The target is the pyrroloquinoline quinone biosynthesis peptide chaperone PqqD from Pseudomonadota.

Target sequence: MRRGEVGASKTLSRADRPRLPAYVRLQRDETRESWVLQGPERVLLLDETSKEILDLCNGERSVAAIVTMLCEAYDAPVAVIEQDVLAVLRLLADKRLLDWRASDETA

Starting minibinder: PYYFEEKVEGEGDEYRLLLLRNLKLFLEAFEEFIEMVRRGASEEEILRNARDLVEFLRIFLERRQ

Structure prediction before any mutation:
Amino acid sequence: MRRGEVGASKTLSRADRPRLPAYVRLQRDETRESWVLQGPERVLLLDETSKEILDLCNGERSVAAIVTMLCEAYDAPVAVIEQDVLAVLRLLADKRLLDWRASDETA
Amino acid sequence: PYYFEEKVEGEGDEYRLLLLRNLKLFLEAFEEFIEMVRRGASEEEILRNARDLVEFLRIFLERRQ
């Protein structure tokens, strides 16, 4: 807690810039022929869409920008894509497998 | 939906393998951190990644409870 304000309400939003912490690895598992997300206490097998979303999480792209790029690749409503992206990223953040930079954080 | 399957490794002897995997994960992250410093990453990027490594250790130590 940096400020002592409303710390419990911090939730990843569309303006934030998601990233994988240095200790979380996105790796190809050749035996399973799938992508895995490795963290300190868990290993997750990713579907193709989750892997694609995480490929775009470089700490510089906002969620909004990620959604725009995915909309260009898929024929689906923007609102549906945004909802799904936020849901996946928030789930991973709750497991400490994802972090983010605030929209106003200086590069 | 964008499902992913969580796999939890280790009970008994396999728990020791989980601990070894975590050590390997940390060492790999630290090696990449050294390379980032060598290639001239910004101070902000270096500090952010250093905080990640500390956070890894905090998570690891919480597990010890």

Nothing here was measured in the laboratory: all structures and all effects on binding are a model's predictions.

## Step 1: P1Y, Y2R

In the binder's N-terminal loop, Pro1 grazes target Asp47, and Tyr2 rests against target Thr49, Asp84 and Val88. The pair of replacements is predicted to be deleterious, and the starting design remains the parent. The variant cannot be placed with confidence. Arginine may suit this partly nonpolar patch less well than a ring does.

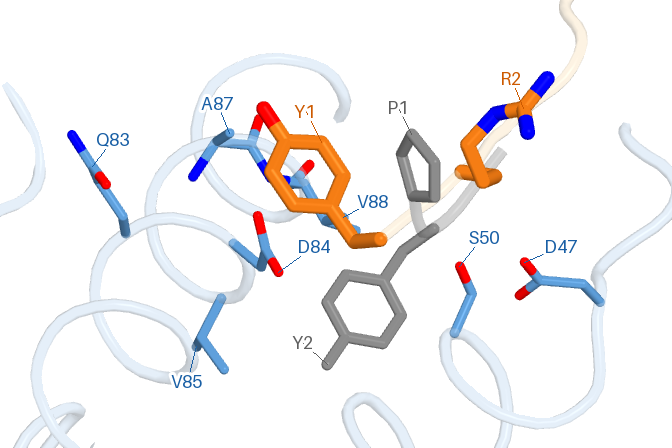
Y2R and P1Y, laid onto the parent's pose near target Asp47, Asp84 and Val88, with old side chains gray, new ones orange and target residues blue. The close-ups each come from a single predicted structure, whose polar contacts are dashed; the text counts only contacts that most of the models share.

## Step 2: R48N, N49F

On binder helix 2, Arg48 lies against the similarly charged target Arg19 and Arg101, while Asn49 brushes target Ala22. The variant ranks lower and is dropped. Its pose is uncertain, so the cause is unclear, but removing the repulsion is not enough in this combination.

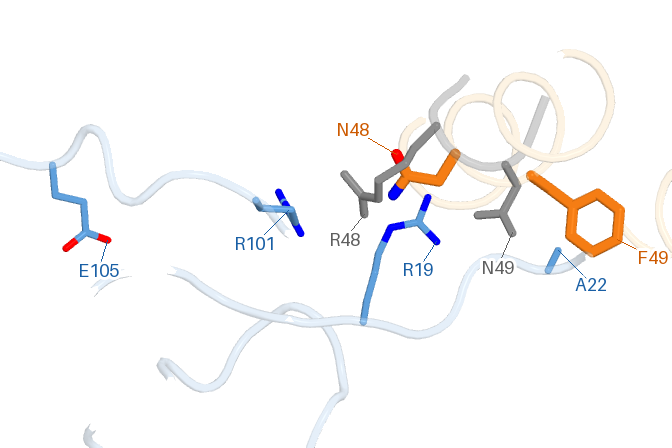
R48N and N49F with target Arg19, Ala22 and Arg101.

## Step 3: R48E, E55M

Binder Arg48 again faces target Arg19 and Arg101, and Glu55, further along helix 2, leans on target Tyr23. The change is predicted to be beneficial, and both replacements enter the parent. Glu48 forms salt bridges with those arginines, and Met55 keeps the tyrosine contact. Turning repulsion into attraction is a likely reason, although methionine may also suit the aromatic ring better. The binder's N-terminal contacts rearrange as well.

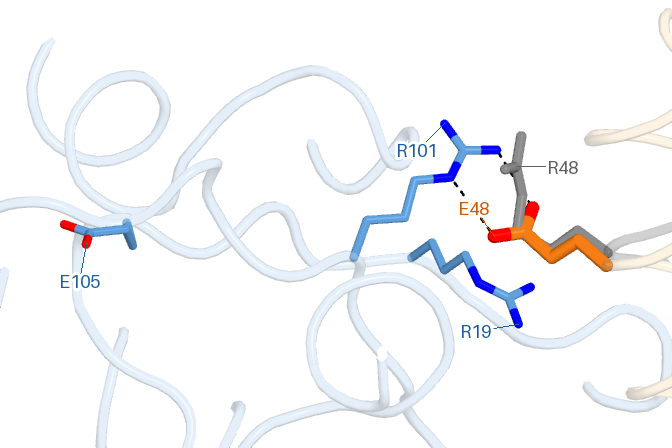
R48E with target Arg19, Arg101 and Glu105.

## Step 4: D13R, N22Q, A29N

Binder loop residue Asp13 has no lasting contact. On helix 1, Asn22 touches target Pro40 and hydrogen-bonds to its backbone, and Ala29 skims target Ala22 and Arg25. This variant ranks far lower and is discarded. Arg13 stays free and Asn29 marginal, while Gln22 meets target Pro40 and Glu41 without the hydrogen bond. Binder Glu48 also loses its salt bridges, which may account for much of the decline.

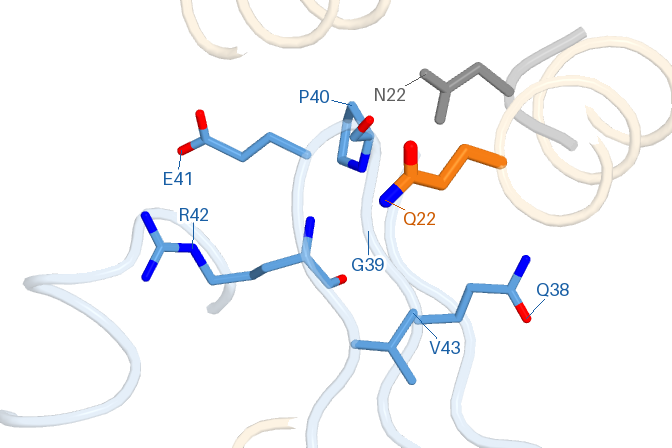
N22Q beside target Pro40, Glu41 and their neighbors.

## Step 5: Y2I, V8I, M55H, R63E

Binder Tyr2 makes a backbone hydrogen bond with target Asp47 and touches Ala87 and Val88; binder Val8 lies against target Glu41 and Arg42. On helix 2, Met55 covers target Tyr23 and Arg63 just reaches target Glu41. The set is predicted to be deleterious, and the parent stands. Ile2 moves to target Leu44, Leu91 and Leu92, and Ile8 gains a backbone bond with target Glu41. However, His55 leaves the tyrosine and Glu63 brings negative charge beside that glutamate, which could outweigh the gains.

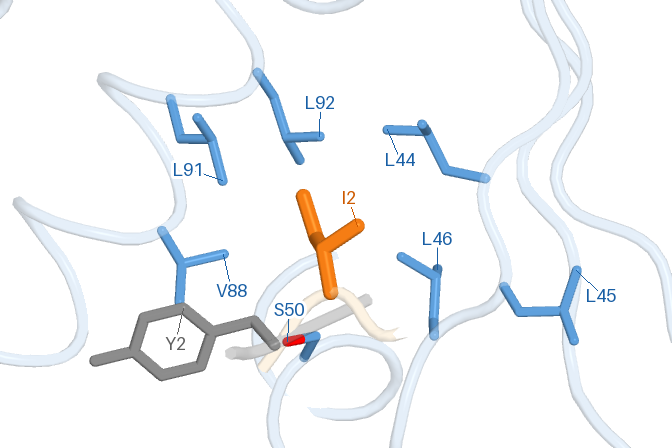
Y2I with target Leu44, Val88, Leu91 and Leu92.

## Step 6: Y2L, N22L, E48W

These replacements affect binder Tyr2, by target Asp47, Ala87 and Val88; Asn22, bonded to the backbone of target Pro40; and Glu48, paired with target Arg19 and Arg101. A strongly deleterious effect is predicted, and none is kept. No reliable pose emerges. Tryptophan cannot form salt bridges, nor can leucine's side chain donate a hydrogen bond, so lost polar pairing is a plausible cause.

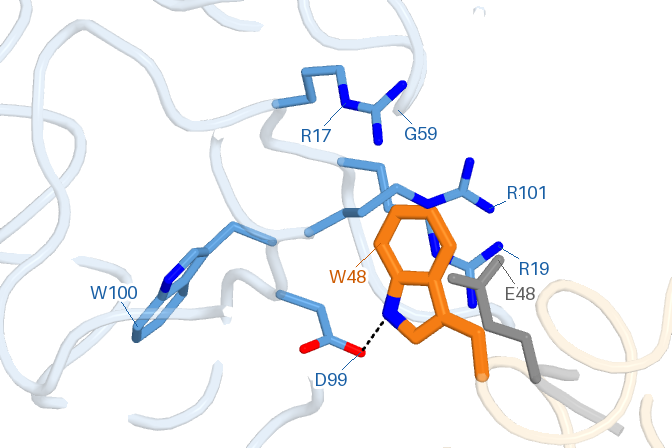
E48W with target Arg19, Asp99 and Arg101.

## Step 7: F4I, N22T, M55E

Binder loop residue Phe4 shares a backbone hydrogen bond with target Leu45, Asn22 bonds to target Pro40, and Met55 rests on target Tyr23. The variant ranks lower and is set aside. Ile4 only grazes target Leu44 and Leu45, while Thr22 preserves the bond to the proline's backbone. Glu55 stays on the tyrosine and adds salt bridges to target Arg3 and Arg96, which apparently do not offset the lost backbone bond or the loss of methionine.

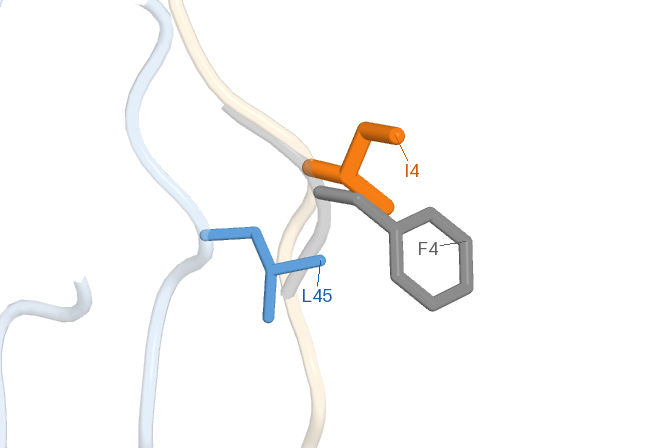
F4I beside target Leu45.

## Step 8: F4Y, L18S, A29N

Binder Phe4 has its backbone bond to target Leu45, loop residue Leu18 has no regular partner, and Ala29 lightly touches target Ala22 and Arg25. The combination ranks higher and becomes the parent. Tyr4 and Ser18 make only slight contact, but Asn29 hydrogen-bonds to the backbone of target Tyr23. Binder Asn22 switches its bond from target Pro40 to the Glu41 backbone, and binder Arg64 pairs with that glutamate. These polar contacts may explain the gain, though A29N was also part of the poor variant in step 4.

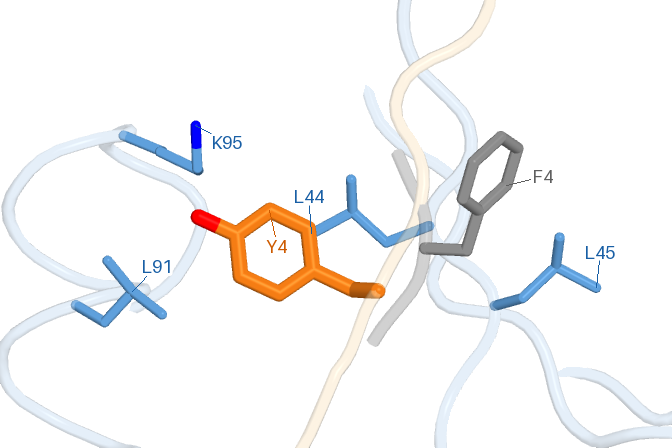
F4Y with target Leu44, Leu45, Leu91 and Lys95.

## Step 9: E5L, N22Y, R63A

Binder loop residue Glu5 brushes target Val43 and Leu44. Binder Asn22 and Arg63 both meet target Glu41, the latter close to the positive target Arg42. The replacements are predicted to be strongly deleterious and are not retained. The binder repositions: Leu5 is unengaged, Tyr22 only skims target Pro40, and Ala63 stays against target Glu41. That glutamate loses its hydrogen bond from position 22 and its salt bridge with binder Arg64, a likely cost.

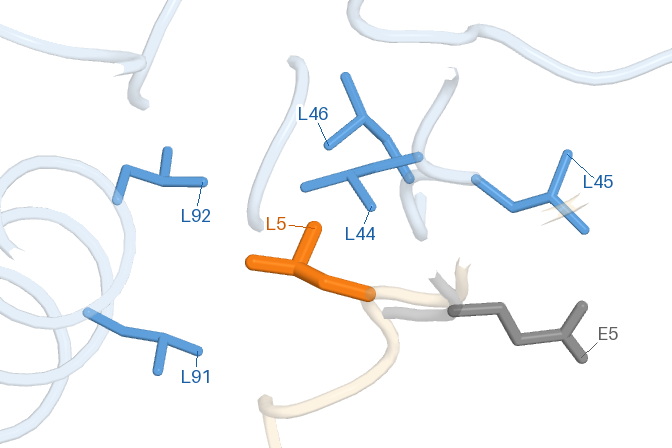
E5L with target Leu44, Leu45 and Leu46, the old binder laid onto the new pose.

## Step 10: E5V, M55E

Binder Glu5 sits at the edge of target Val43 and Leu44, and Met55 now spans target Tyr23 and Arg96. The pair ranks lower, leaving the parent unchanged. In an altered pose, Val5 is free and Glu55 keeps the tyrosine while forming a salt bridge with the arginine. Binder Asp13 and Glu14 engage target Leu44, Leu45 and Lys95, but binder Asn29 loses its hydrogen bond. Together with step 7, this suggests that a salt bridge at position 55 is no substitute for methionine.

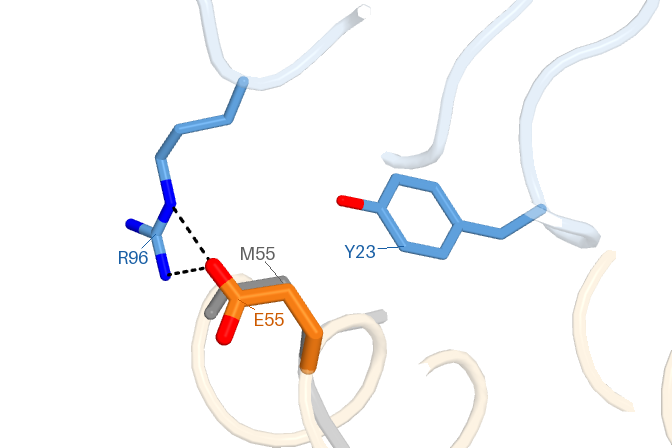
M55E with target Tyr23 and Arg96.

## Step 11: Y4F, L20E, N22Q, R63S

Binder Tyr4 grazes target Leu44 and Leu45, and Leu20, on helix 1, has no stable contact. Asn22 bonds to the backbone of target Glu41, and Arg63 touches that residue near target Arg42. The set is predicted to be strongly beneficial and is carried forward whole. Phe4 and Glu20 are unengaged, while Gln22 and Ser63 lie against target Glu41. The binder settles differently, with Asp13 backbone-bonded to target Leu45 and Glu14 contacting target Leu44 and pairing with Arg42. This arrangement and the removal of a positive charge near target Arg42 may both help, but no single replacement can be credited.

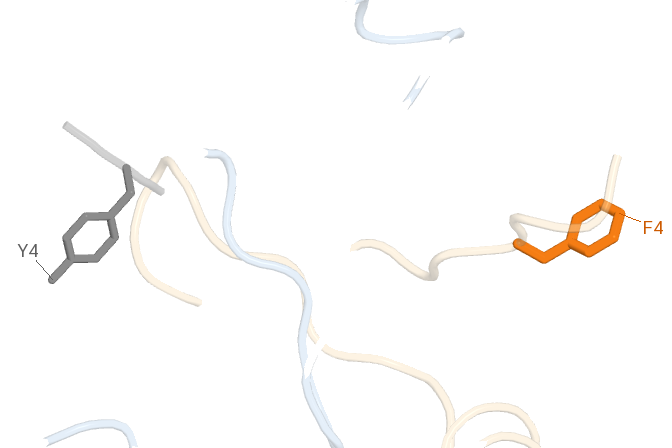
Y4F, with the old binder laid onto the new pose and no target residue near enough to draw.

## Step 12: K7E, D13R, R21V

Binder Lys7, in a loop, and Arg21, on helix 1, have no persistent contacts; Asp13 bonds through its backbone to target Leu45. The effect is predicted to be neutral, and the parent is kept. Glu7 and Val21 remain free, Arg13 preserves the bond, and binder Glu28 gains a salt bridge with target Arg25. The charge reversal at position 13 is probably tolerated because that contact uses the main chain.

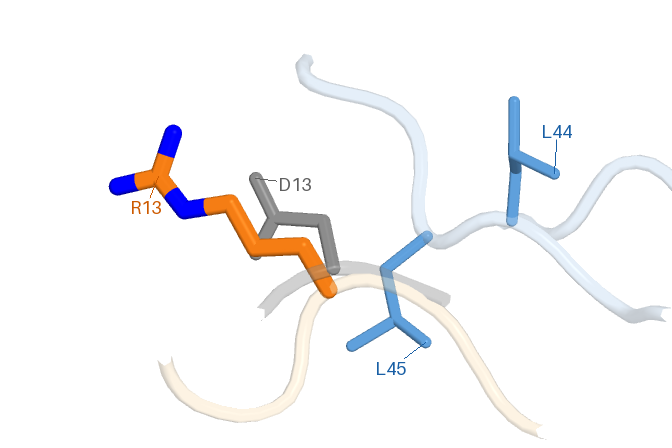
D13R with target Leu44 and Leu45.

## Step 13: L17G, F56V

Binder loop residue Leu17 lies along target Glu41, Arg42 and Val43, with a backbone bond to the glutamate. Phe56, on helix 2, contacts target Tyr23 and Pro40. The variant ranks far lower and is rejected. Its placement is unreliable. Both replacements remove nonpolar bulk from the interface, and glycine may also loosen the backbone.

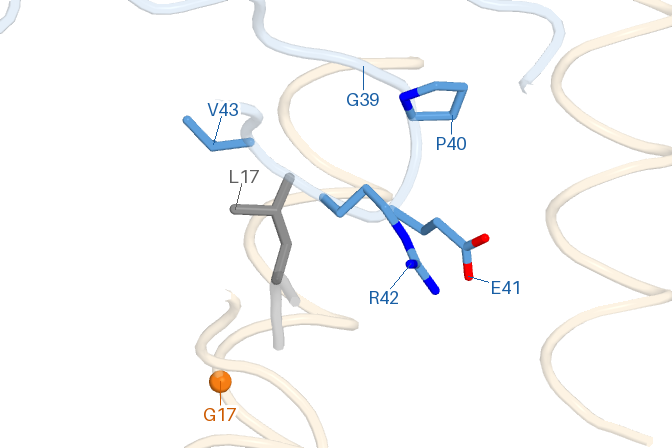
L17G, laid onto the parent's pose beside target Glu41, Arg42 and Val43.

## Step 14: E14L, N29D, E48G

Glu14, on the binder's strand, pairs with target Arg42 and Lys95 and touches Leu44. Binder Asn29 bonds to the backbone of target Tyr23, and Glu48 pairs with target Arg19 and Arg101. The prediction is strongly deleterious, so the parent stays. The model finds no dependable pose. Leucine and glycine cannot form the salt bridges, and aspartate lacks asparagine's hydrogen-bond donor; any of these losses could contribute.

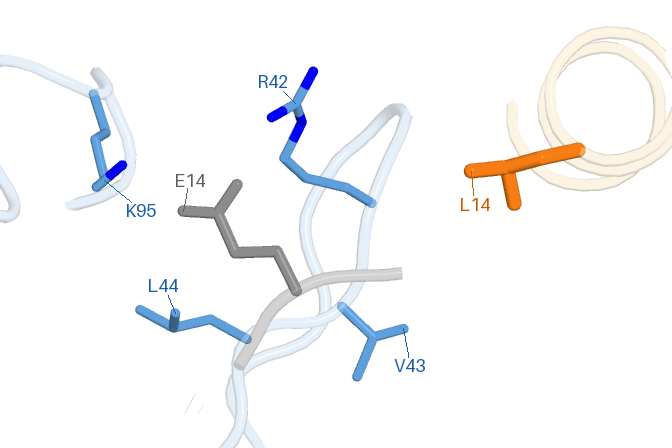
E14L, laid onto the parent's pose with target Arg42, Leu44 and Lys95.

## Step 15: Y3H, R16Q, E48K, E62Y

Binder Tyr3 brushes target Gln27, and strand residue Arg16 sits near the positive target Arg42. On helix 2, Glu48 pairs with target Arg19 and Arg101, and Glu62 with target Arg96. This variant ranks far lower and is not adopted. The binder moves, leaving His3 and Tyr62 unengaged and Gln16 marginal, while Lys48 presses a positive charge against target Arg19. Losing the helix's salt bridges probably outweighs any relief at position 16.

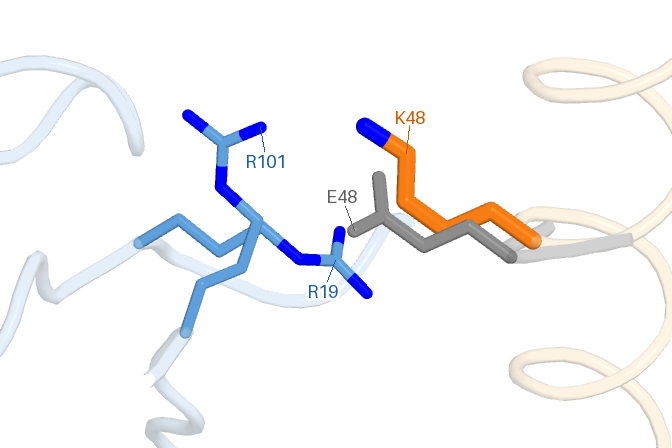
E48K with target Arg19 and Arg101.

## Step 16: D13N, Y15L, N49Y

Binder Asp13 and strand residue Tyr15 make backbone bonds with target Leu45 and Val43, respectively, and the tyrosine ring meets target Arg32 and Leu45. Binder Asn49 skims target Ala22. The set is predicted to be neutral and is not carried forward. Both backbone bonds survive some repositioning, and binder Asn29 moves its bond to target Ala22. Leu15 gives up the ring's contacts, but Asn13 touches target Leu45 and Tyr49 rests on Ala22, so gains and losses may cancel.

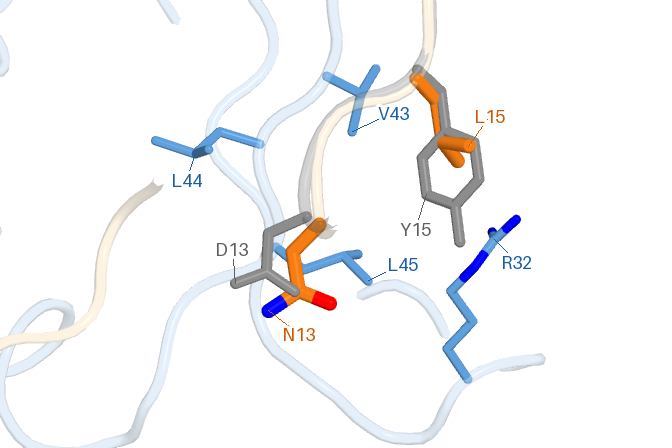
Y15L and D13N with target Arg32, Val43, Leu44 and Leu45.

## Step 17: L17F, E62L

Binder Leu17 lines target Glu41, Arg42 and Val43, and Glu62 pairs with target Arg96. The variant ranks lower, and the parent is retained. Phe17 reaches further, to target Gln38 and Pro40, while Leu62 has no partner. The binder shifts, and although Phe4 and Val8 find contacts, Asp13 loses its backbone bond and Glu14 leaves target Arg42 and Leu44. The larger ring may displace the strand, or the missing salt bridge may be responsible.

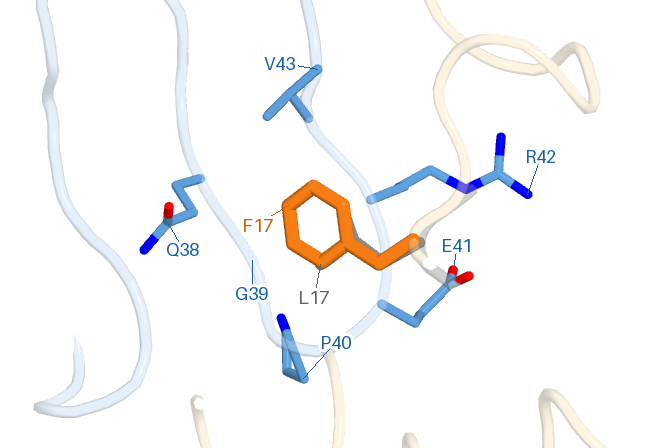
L17F with target Gln38, Pro40, Glu41, Arg42 and Val43.

## What the predictions favor

The best design comes from step 11 and ranks far higher than the start, with a confidently predicted interface. It carries L18S, L20E, N22Q, A29N, R48E, E55M and R63S.

Final minibinder: PYYFEEKVEGEGDEYRLSLERQLKLFLENFEEFIEMVRRGASEEEILENARDLVMFLRIFLESRQ

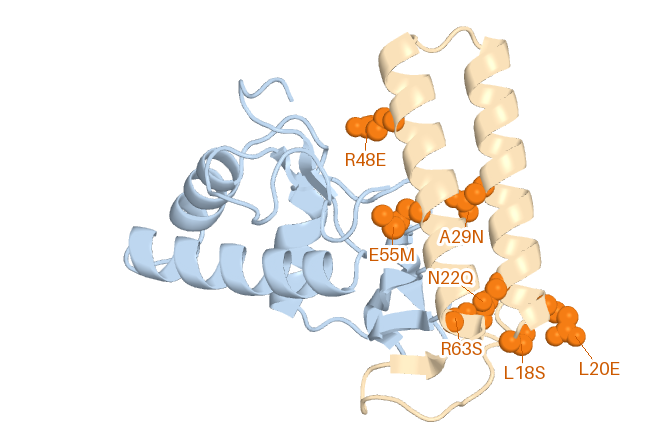
The final complex, with the target pale blue, the binder pale orange and side chains that differ from the start as orange spheres.

The predictions favor acidic side chains opposite the target's basic ones. Binder Glu48 pairs with target Arg19 and Arg101, Glu14 with target Arg42 and Lys95, and Glu62 with target Arg96. Every variant that removes one of these glutamates ranks lower, though always alongside other replacements. Binder Glu32 and Asp52, never varied, pair with target Arg25 and Arg19, respectively.

Around target Tyr23 and Pro40, the preference is for nonpolar bulk, supplied by binder Met55, Phe56 and Ile59, with Asn29 bonding to the tyrosine's backbone. Binder positions 13, 15 and 17 hydrogen-bond through the main chain to target Leu45, Val43 and Glu41. The first two tolerate other side chains, whereas leucine appears the best fit tried at 17. Neutral polar residues at binder positions 22 and 63 are compatible with target Glu41.

The predictions argue against positive or uncharged residues at binder position 48, glutamate or histidine at 55, a smaller side chain at 56, large hydrophobic residues at 22, and either glycine or phenylalanine at 17.